Engineer: The target is cysteine dioxygenase from Actinomycetes: MVDAVVAGLRGKLPPADDVLRQVPARARRGSDRSQVLHVEPDGSFSVVALISRPGQATSVHDHTTWCAVAVIAGIEYEERFSLDESGRALLLTGTGTDHAGTVSGFAPPHDIHRVTNSGATVGVSLHVYGTDIGRIGNSVRRTYDLPIVEPDEVG

The starting design is a 69-residue minibinder: SKEEEAMVKFVDAYMEKAKKRYKRLKKENGGASDEELREIMLKQAQEDMKGVDPMTARAVMILLLLFLL

Modelled complex:
Amino acid sequence: MVDAVVAGLRGKLPPADDVLRQVPARARRGSDRSQVLHVEPDGSFSVVALISRPGQATSVHDHTTWCAVAVIAGIEYEERFSLDESGRALLLTGTGTDHAGTVSGFAPPHDIHRVTNSGATVGVSLHVYGTDIGRIGNSVRRTYDLPIVEPDEVG
Amino acid sequence: SKEEEAMVKFVDAYMEKAKKRYKRLKKENGGASDEELREIMLKQAQEDMKGVDPMTARAVMILLLLFLL
């Protein structure tokens, strides 16, 4: 599922203006806000726009379902994590920088991440979740407030 | 996977047809609202997906909704 959605989006992203038209102007100026654009009546998927100002980051969190993400405007820096064996610390397992036009996907159970607007302008990304979101930003299963430990590459 | 590649090819082909249909409907129904056109397109897609693998059908519906934003 997520791979087919990702592939279809890479072939043809909705125009940035069409996405932005669905997002209120105050959200574009003021906040790291999720704006629910669509909830499928049977609850099988939802479409959400995430808006961020330069330097704004999400929580470190994971999700209740799979997600396809398209960066519509701006630049996103993603940090990916796992829990250590004790569950008391987050291990940094990877990073990536996604420019406008980039499409990616992820799914539980290995989907703990934090996303930061690393660009100089307002960032907009389009998110497709495989569930009924019900509330803005409620794709989140858990937020993590734990120490982050980066692997030492050379000891 | 080969199954995933087949799904992607099917979805891509359907989306090309759907985009052409939307342009034609919009030209022929210049008085219809965007919402009315969206409902026509979604209803037709539901009919077109009858007998199609459920995962493939859902991918089509997702991408069609994104196109119709």
């Amino acid at each position: 599922m997520v791979d087919a959605v990702v592939a279809g989006l890479r072939g043809k992203l909705p125009p940035a203006d069409d996405v932005l038209r669905q997002v209120p102007a105050r959200a574009r100026r003021g906040s790291d806000r999720s704006q629910v654009l669509h909830v499928e009546p049977d609850g099988s998927f939802s479409v959400v726009a995430l808006i961020s100002r330069p330097g704004q980051a999400t929580s470190v969190h994971d999700h209740t379902t799979w997600c396809a993400v398209a960066v519509i405007a701006g630049i996103e820096y993603e940090e990916r994590f796992s829990l250590d064996e004790s569950g008391r610390a987050l291990l940094l397992t990877g990073t990536g920088t996604d420019h406008a036009g980039t499409v990616s996907g992820f799914a539980p159970p290995h989907d703990i991440h934090r996303v930061t607007n690393s660009g100089a302008t307002v960032g907009v990304s389009l998110h497709v979740y495989g569930t009924d979101i019900g509330r803005i930003g409620n794709s989140v299963r858990r937020t993590y407030d734990l120490p982050i430990v980066e692997p030492d590459e050379v000891g | 996977s080969k199954e995933e590649e087949a799904m992607v090819k099917f979805v891509d082909a359907y989306m090309e047809k759907a985009k052409k249909r939307y342009k034609r409907l919009k030209k022929e129904n210049g008085g219809a609202s965007d919402e009315e056109l969206r409902e026509i397109m979604l209803k037709q897609a539901q009919e077109d997906m009858k007998g199609v693998d459920p995962m493939t059908a859902r991918a089509v519906m997702i991408l069609l909704l994104l196109f119709l934003l």

How does it sit on the target?

Analyst: All structures and binding effects here are inferred by computation, not observed. The binder's third helix lays I62, L63, L65 and L66 on a largely hydrophobic target surface that includes V5, L9, F45, V47 and V128. Binder M55 and R58 meet the target's N-terminus, and binder L69 follows the helix at the chain's end. The binder's first helix rests on target A4 and A7.

Engineer: Binder M55, in the third helix, lies against target M1. Tell me whether M55K leaves binding better or worse than at the start.

Analyst: Neither; predicted binding looks about equal. Lysine still rests on target M1, probably because its long carbon chain can stand in for methionine. Elsewhere, binder L63 gains target V5 and binder L69 loses target L37. A tie is not carried forward, so the start remains the best design so far.

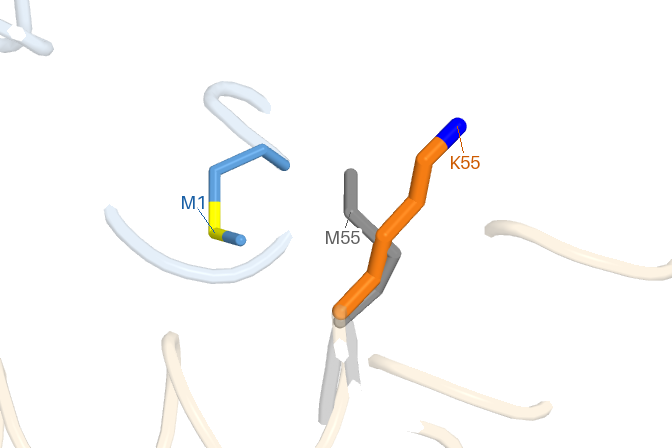
M55K beside target M1, with the old side chain gray, the new one orange and target residues blue. These views use one predicted model apiece and draw its polar contacts as dashes; some don't hold up in repeat predictions, and the text doesn't count them.

Engineer: Binder K19, in the first helix, is near the like charge of target K12. Which direction does binding move with K19W?

Analyst: Nowhere; the prediction stays flat. Tryptophan packs against target K12, as binder F67 now does too. Binder L63 again gains target V5, while binder L69 loses target L37. The repulsion may cost little to begin with.

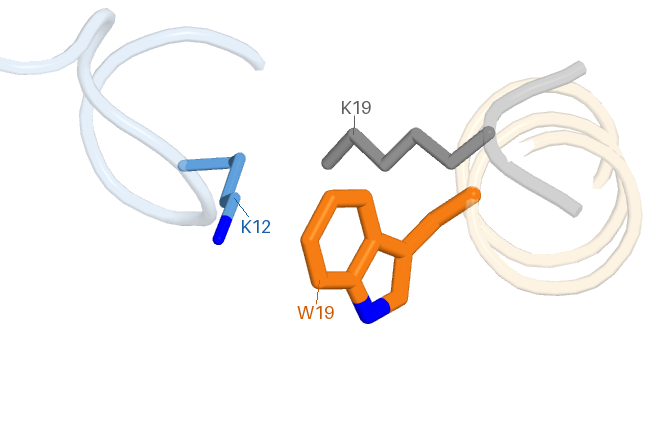
K19W beside target K12.

Engineer: Binder M61, in the third helix, only grazes target F45. Good or bad for binding: M61L?

Analyst: Neither good nor bad, as modelled. Leucine is just as marginal against target F45, so exchanging these hydrophobic side chains seems to change little.

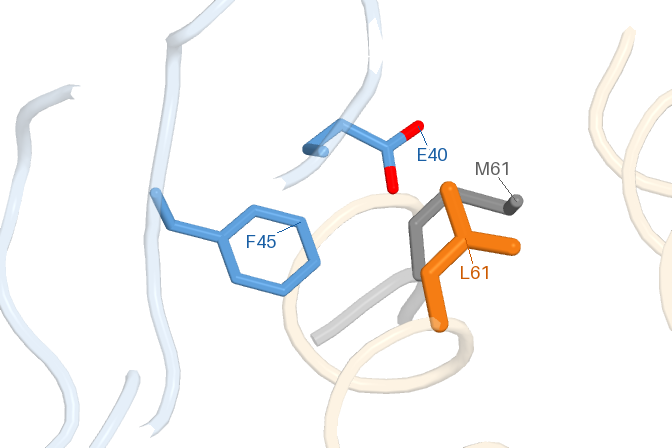
M61L with target E40 and F45.

Engineer: Binder L69 contacts target L37 and L126, and its backbone hydrogen-bonds to target Q22. Is L69F tolerated without loss of affinity?

Analyst: Yes, with predicted affinity unchanged. Phenylalanine keeps target L37 and reaches V47, but gives up L126 and the hydrogen bond. The gains and losses may cancel.

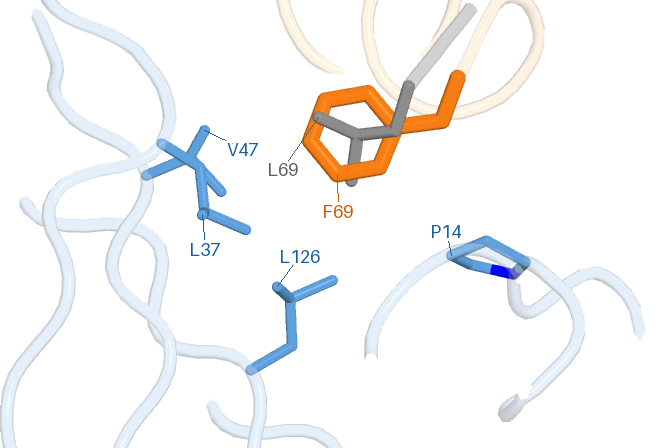
L69F with target P14, L37, V47 and L126.

Engineer: Binder E4, in the first helix, sits near another negative charge, target D3. Is binding lower or higher after E4I?

Analyst: Neither; it is computed to be essentially the same. Isoleucine only brushes target D3, and binder K19 is no longer close to target K12. Relieving both like-charge pairs apparently matters little, perhaps because water screens them.

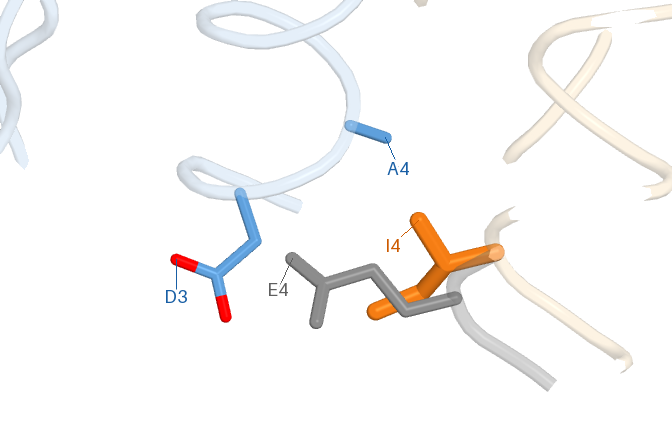
E4I with target D3 and A4.

Engineer: Does E4D, which shortens that acid near target D3, leave binding better or worse than the best design so far?

Analyst: Neither; the two are predicted to bind about equally. Aspartate keeps the negative charge close to target D3, so the electrostatics are probably much the same.

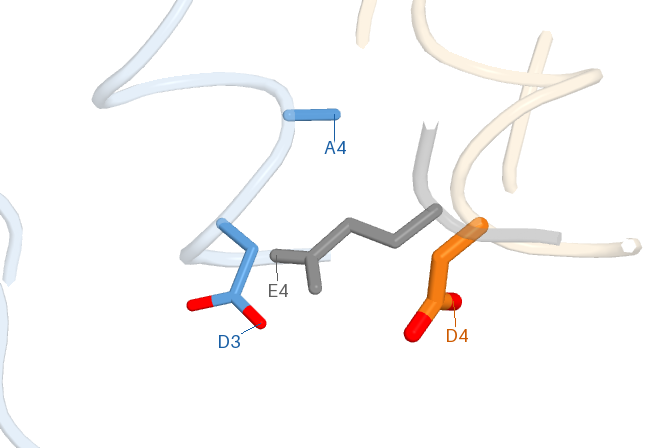
E4D with target D3 and A4.

Engineer: Binder M55 touches target M1, and binder I62 sits among target V5, F45, W66 and V128. Which way does binding move with M55I/I62Y?

Analyst: Downward, in the prediction. The binder cannot be placed reliably, so there are no new contacts to describe. Tyrosine may be too bulky or polar for the isoleucine's site, but the effects of the two substitutions cannot be separated.

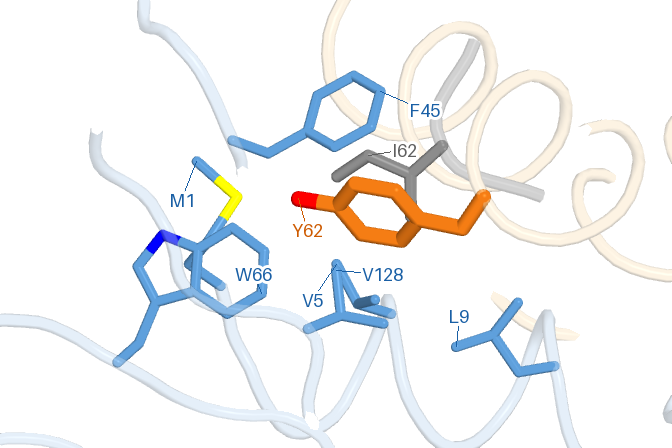
I62Y with target M1, V5, L9, F45, W66 and V128.

Engineer: E4R reverses the binder's charge near target D3. Is that good or bad for binding?

Analyst: Neither, by the prediction. Arginine makes only glancing contact with target D3 and forms no salt bridge. Acidic, hydrophobic and basic residues all fare alike, which suggests that this position contributes little.

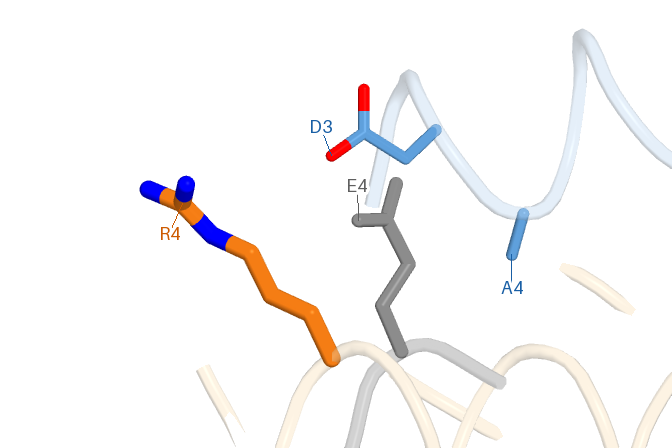
E4R with target D3 and A4.

Engineer: Binder V8, in the first helix, rests on target A7. Is V8S tolerated without loss of affinity?

Analyst: Yes, expected affinity holds level. Serine has no consistent contact with the target, and binder K19 no longer lies near target K12. The valine's small hydrophobic contact appears dispensable.

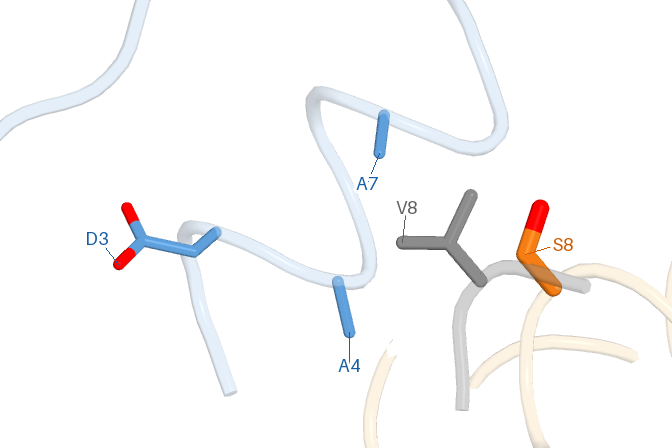
V8S with target D3, A4 and A7.

Engineer: Binder I62 contacts target V5, F45, W66 and V128, while binder L69 meets target Q22, L37 and L126. Is binding lower or higher after I62W/L69Y?

Analyst: Lower, as computed, and no dependable bound arrangement emerges. Both designs with a large aromatic at binder position 62 lose ground, whereas position 69 accepts phenylalanine. That points to crowding at 62, although L69Y could share the blame.

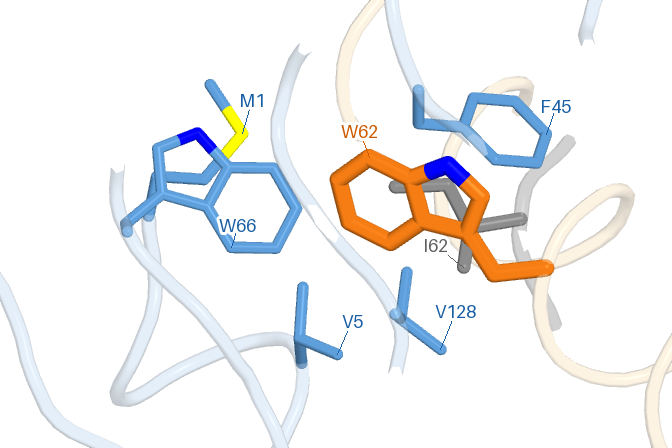
I62W with target M1, V5, F45, W66 and V128.

Engineer: Binder L65, in the third helix, lies against target H38 and F45. Tell me whether L65V leaves binding better or worse.

Analyst: Far better in the prediction, making this the best design so far. Valine touches the same two target residues, so the contacts alone don't explain the gain. Possibly the shorter side chain fits against those rings with less strain.

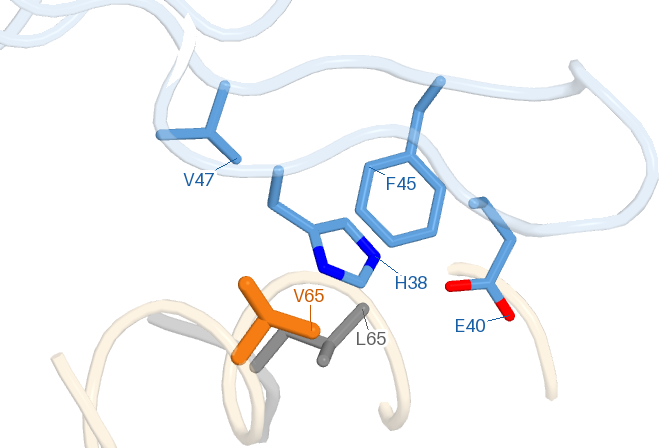
L65V with target H38, E40, F45 and V47.

Engineer: With binder V65 now against target H38 and F45, which direction does binding move with V65N?

Analyst: Downward, as modelled, so valine stays. Asparagine keeps both contacts and even adds a hydrogen bond to target H38. That bond probably fails to repay the cost of taking a polar amide out of water.

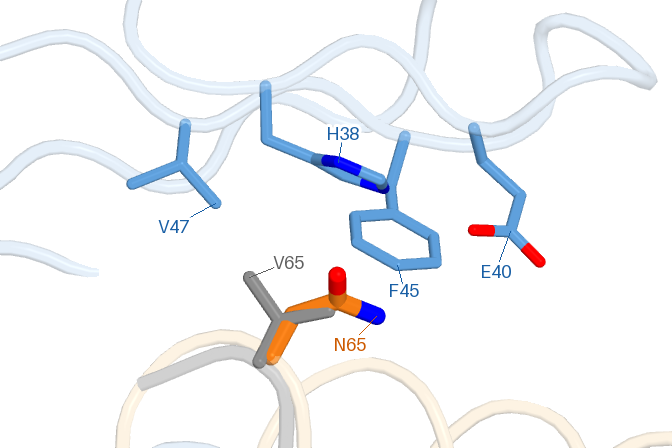
V65N with target H38, E40, F45 and V47.

Engineer: Binder Q46, in the second helix, just skims target E40 and P41. Good or bad for binding: Q46R?

Analyst: Good, with a large predicted gain. Arginine forms a salt bridge with target E40 and packs against P41. Its length and positive charge likely turn a near miss into a useful interaction. Q46R joins L65V in the best design so far.

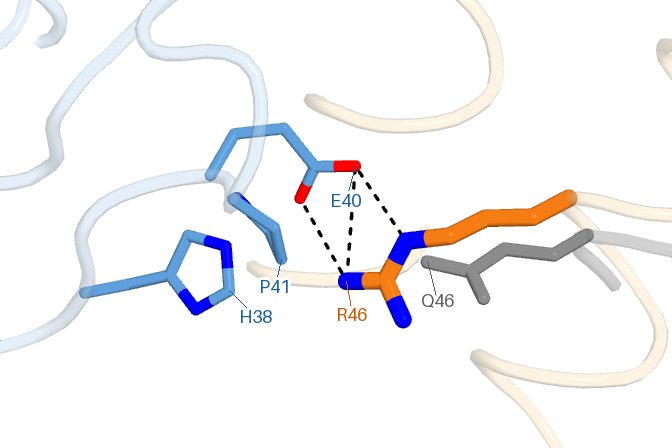
Q46R with target H38, E40 and P41.

Engineer: Binder R58, in the third helix, leans on target M1 and S44. Is R58M tolerated without loss of affinity?

Analyst: Yes, computed affinity is about unchanged, and arginine stays. Methionine keeps target S44 and trades M1 for W66, while binder L69 loses target L126. Packing may matter more than charge here.

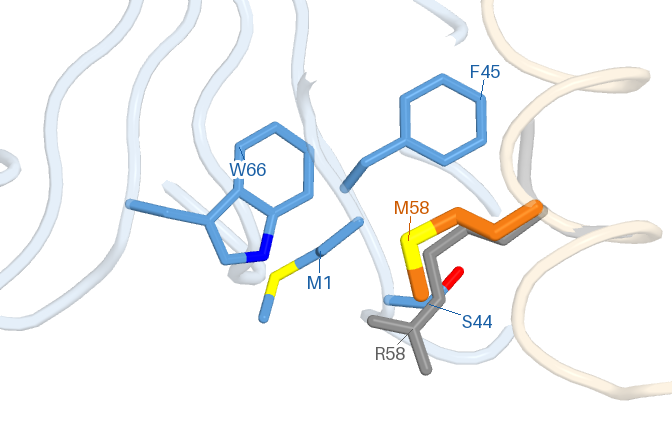
R58M with target M1, S44, F45 and W66.

Engineer: Binder L66, in the third helix, now sits against target L9 and V47. Is binding lower or higher after L66Q?

Analyst: Predicted binding is lower, so leucine is kept. Glutamine only grazes target L9, L13, P14 and L126. A polar side chain presumably settles poorly into this hydrophobic patch.

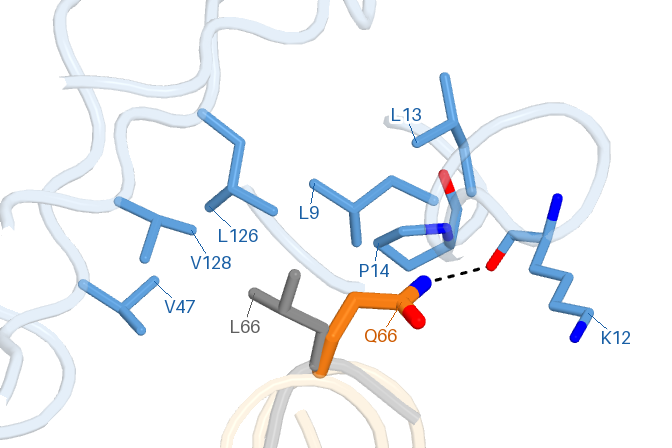
L66Q with target L9, L13, P14, V47 and L126.

Engineer: Binder M55 still touches target M1. With Q46R/L65V in place, does M55K leave binding better or worse?

Analyst: Neither; modelled binding again looks about equal, and methionine stays. Lysine preserves the contact with target M1, suggesting that either long, flexible side chain serves.

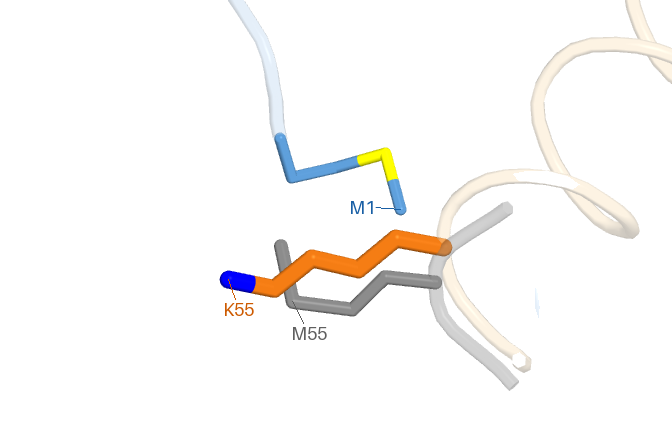
M55K beside target M1.

Engineer: Binder R58 contacts target M1 and S44, and binder L69 contacts target L37 and L126. Which way does binding move with R58K/L69V?

Analyst: Downward, by the prediction, so neither is kept. Lysine retains the arginine's partners, but valine leaves target L37 and L126 for V19. Since position 58 accepts methionine, valine's shorter reach is the likelier cause, though no design isolates it.

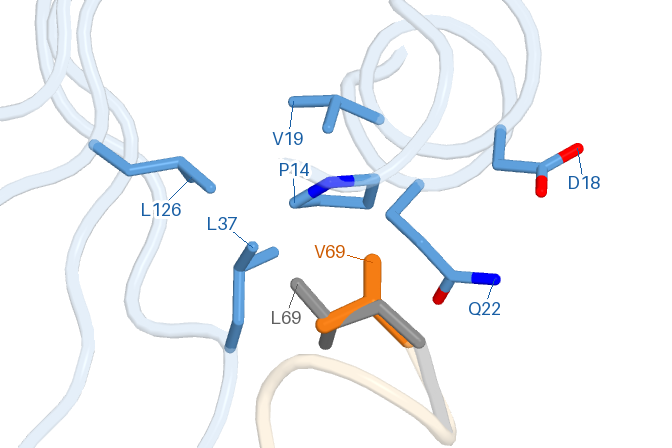
L69V with target V19, Q22, L37 and L126.

Engineer: In the third helix, binder A59 hardly reaches target M1, and binder L63 lies on target G8 and L9. Good or bad for binding: A59V/L63V?

Analyst: Good; predicted binding improves, and both are kept. Binder V59 packs against target A4 and V5, while binder V63 shifts to target K12. Binder E4 and V8 also pick up target A7, and binder M55 picks up target A4. More bulk at 59 and less a turn later may seat the binder better along the target's N-terminal helix, but the credit belongs to the pair.

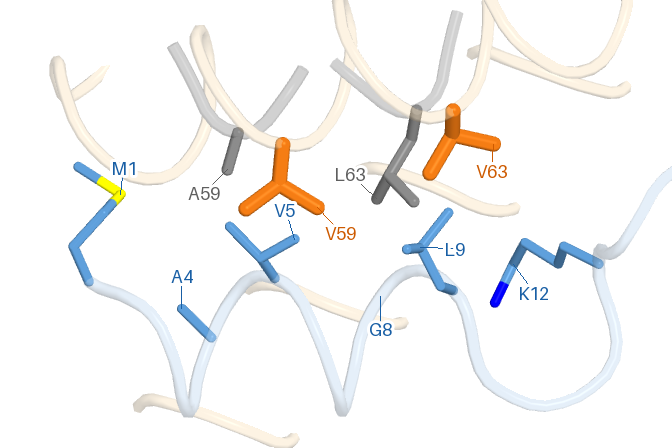
A59V/L63V with target M1, A4, V5, G8, L9 and K12.

Engineer: Which design is best overall?

Analyst: Q46R/A59V/L63V/L65V, which has a confidently modelled interface and is predicted to bind far better than the start: SKEEEAMVKFVDAYMEKAKKRYKRLKKENGGASDEELREIMLKQAREDMKGVDPMTARVVMIVLVLFLL

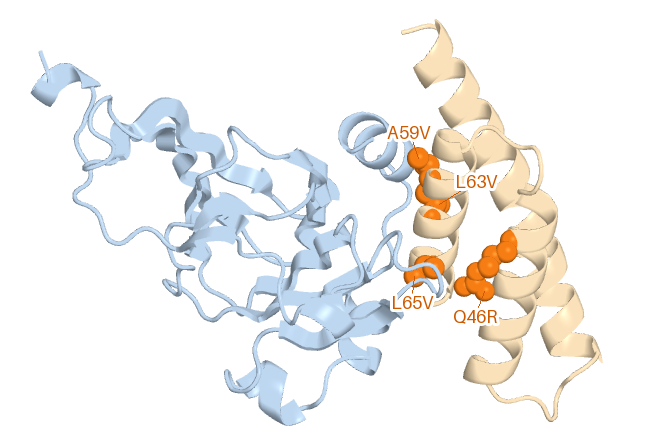
The whole final complex, with the target pale blue, the binder pale orange and side chains that differ from the start as orange spheres.

Engineer: What does this target want from a binder?

Analyst: The predictions favor a hydrophobic third-helix face made of well-fitted aliphatic side chains. Binder I62 sits among target V5, L9, F45 and V128, and binder L66 covers target L9, P14, V47 and L126. Against target H38 and F45, binder position 65 prefers valine to both leucine and asparagine. Valines at binder 59 and 63 are favored together, and either leucine or phenylalanine at 69 reaches target L37.

Beside that face, they favor arginine at binder 46, paired with target E40. The final model also has a salt bridge from binder D12 to target K12 and a hydrogen bond from binder R58 to target S44, though neither interaction's worth is isolated. The single substitutions at binder 4, 8, 19, 55, 58 and 61 leave predicted binding about level, even when they remove a like-charge pair.

The predictions argue against polar amides at binder 65 and 66. Less certainly, because the evidence comes from paired substitutions, they also argue against large aromatics at 62 and a shorter side chain at 69.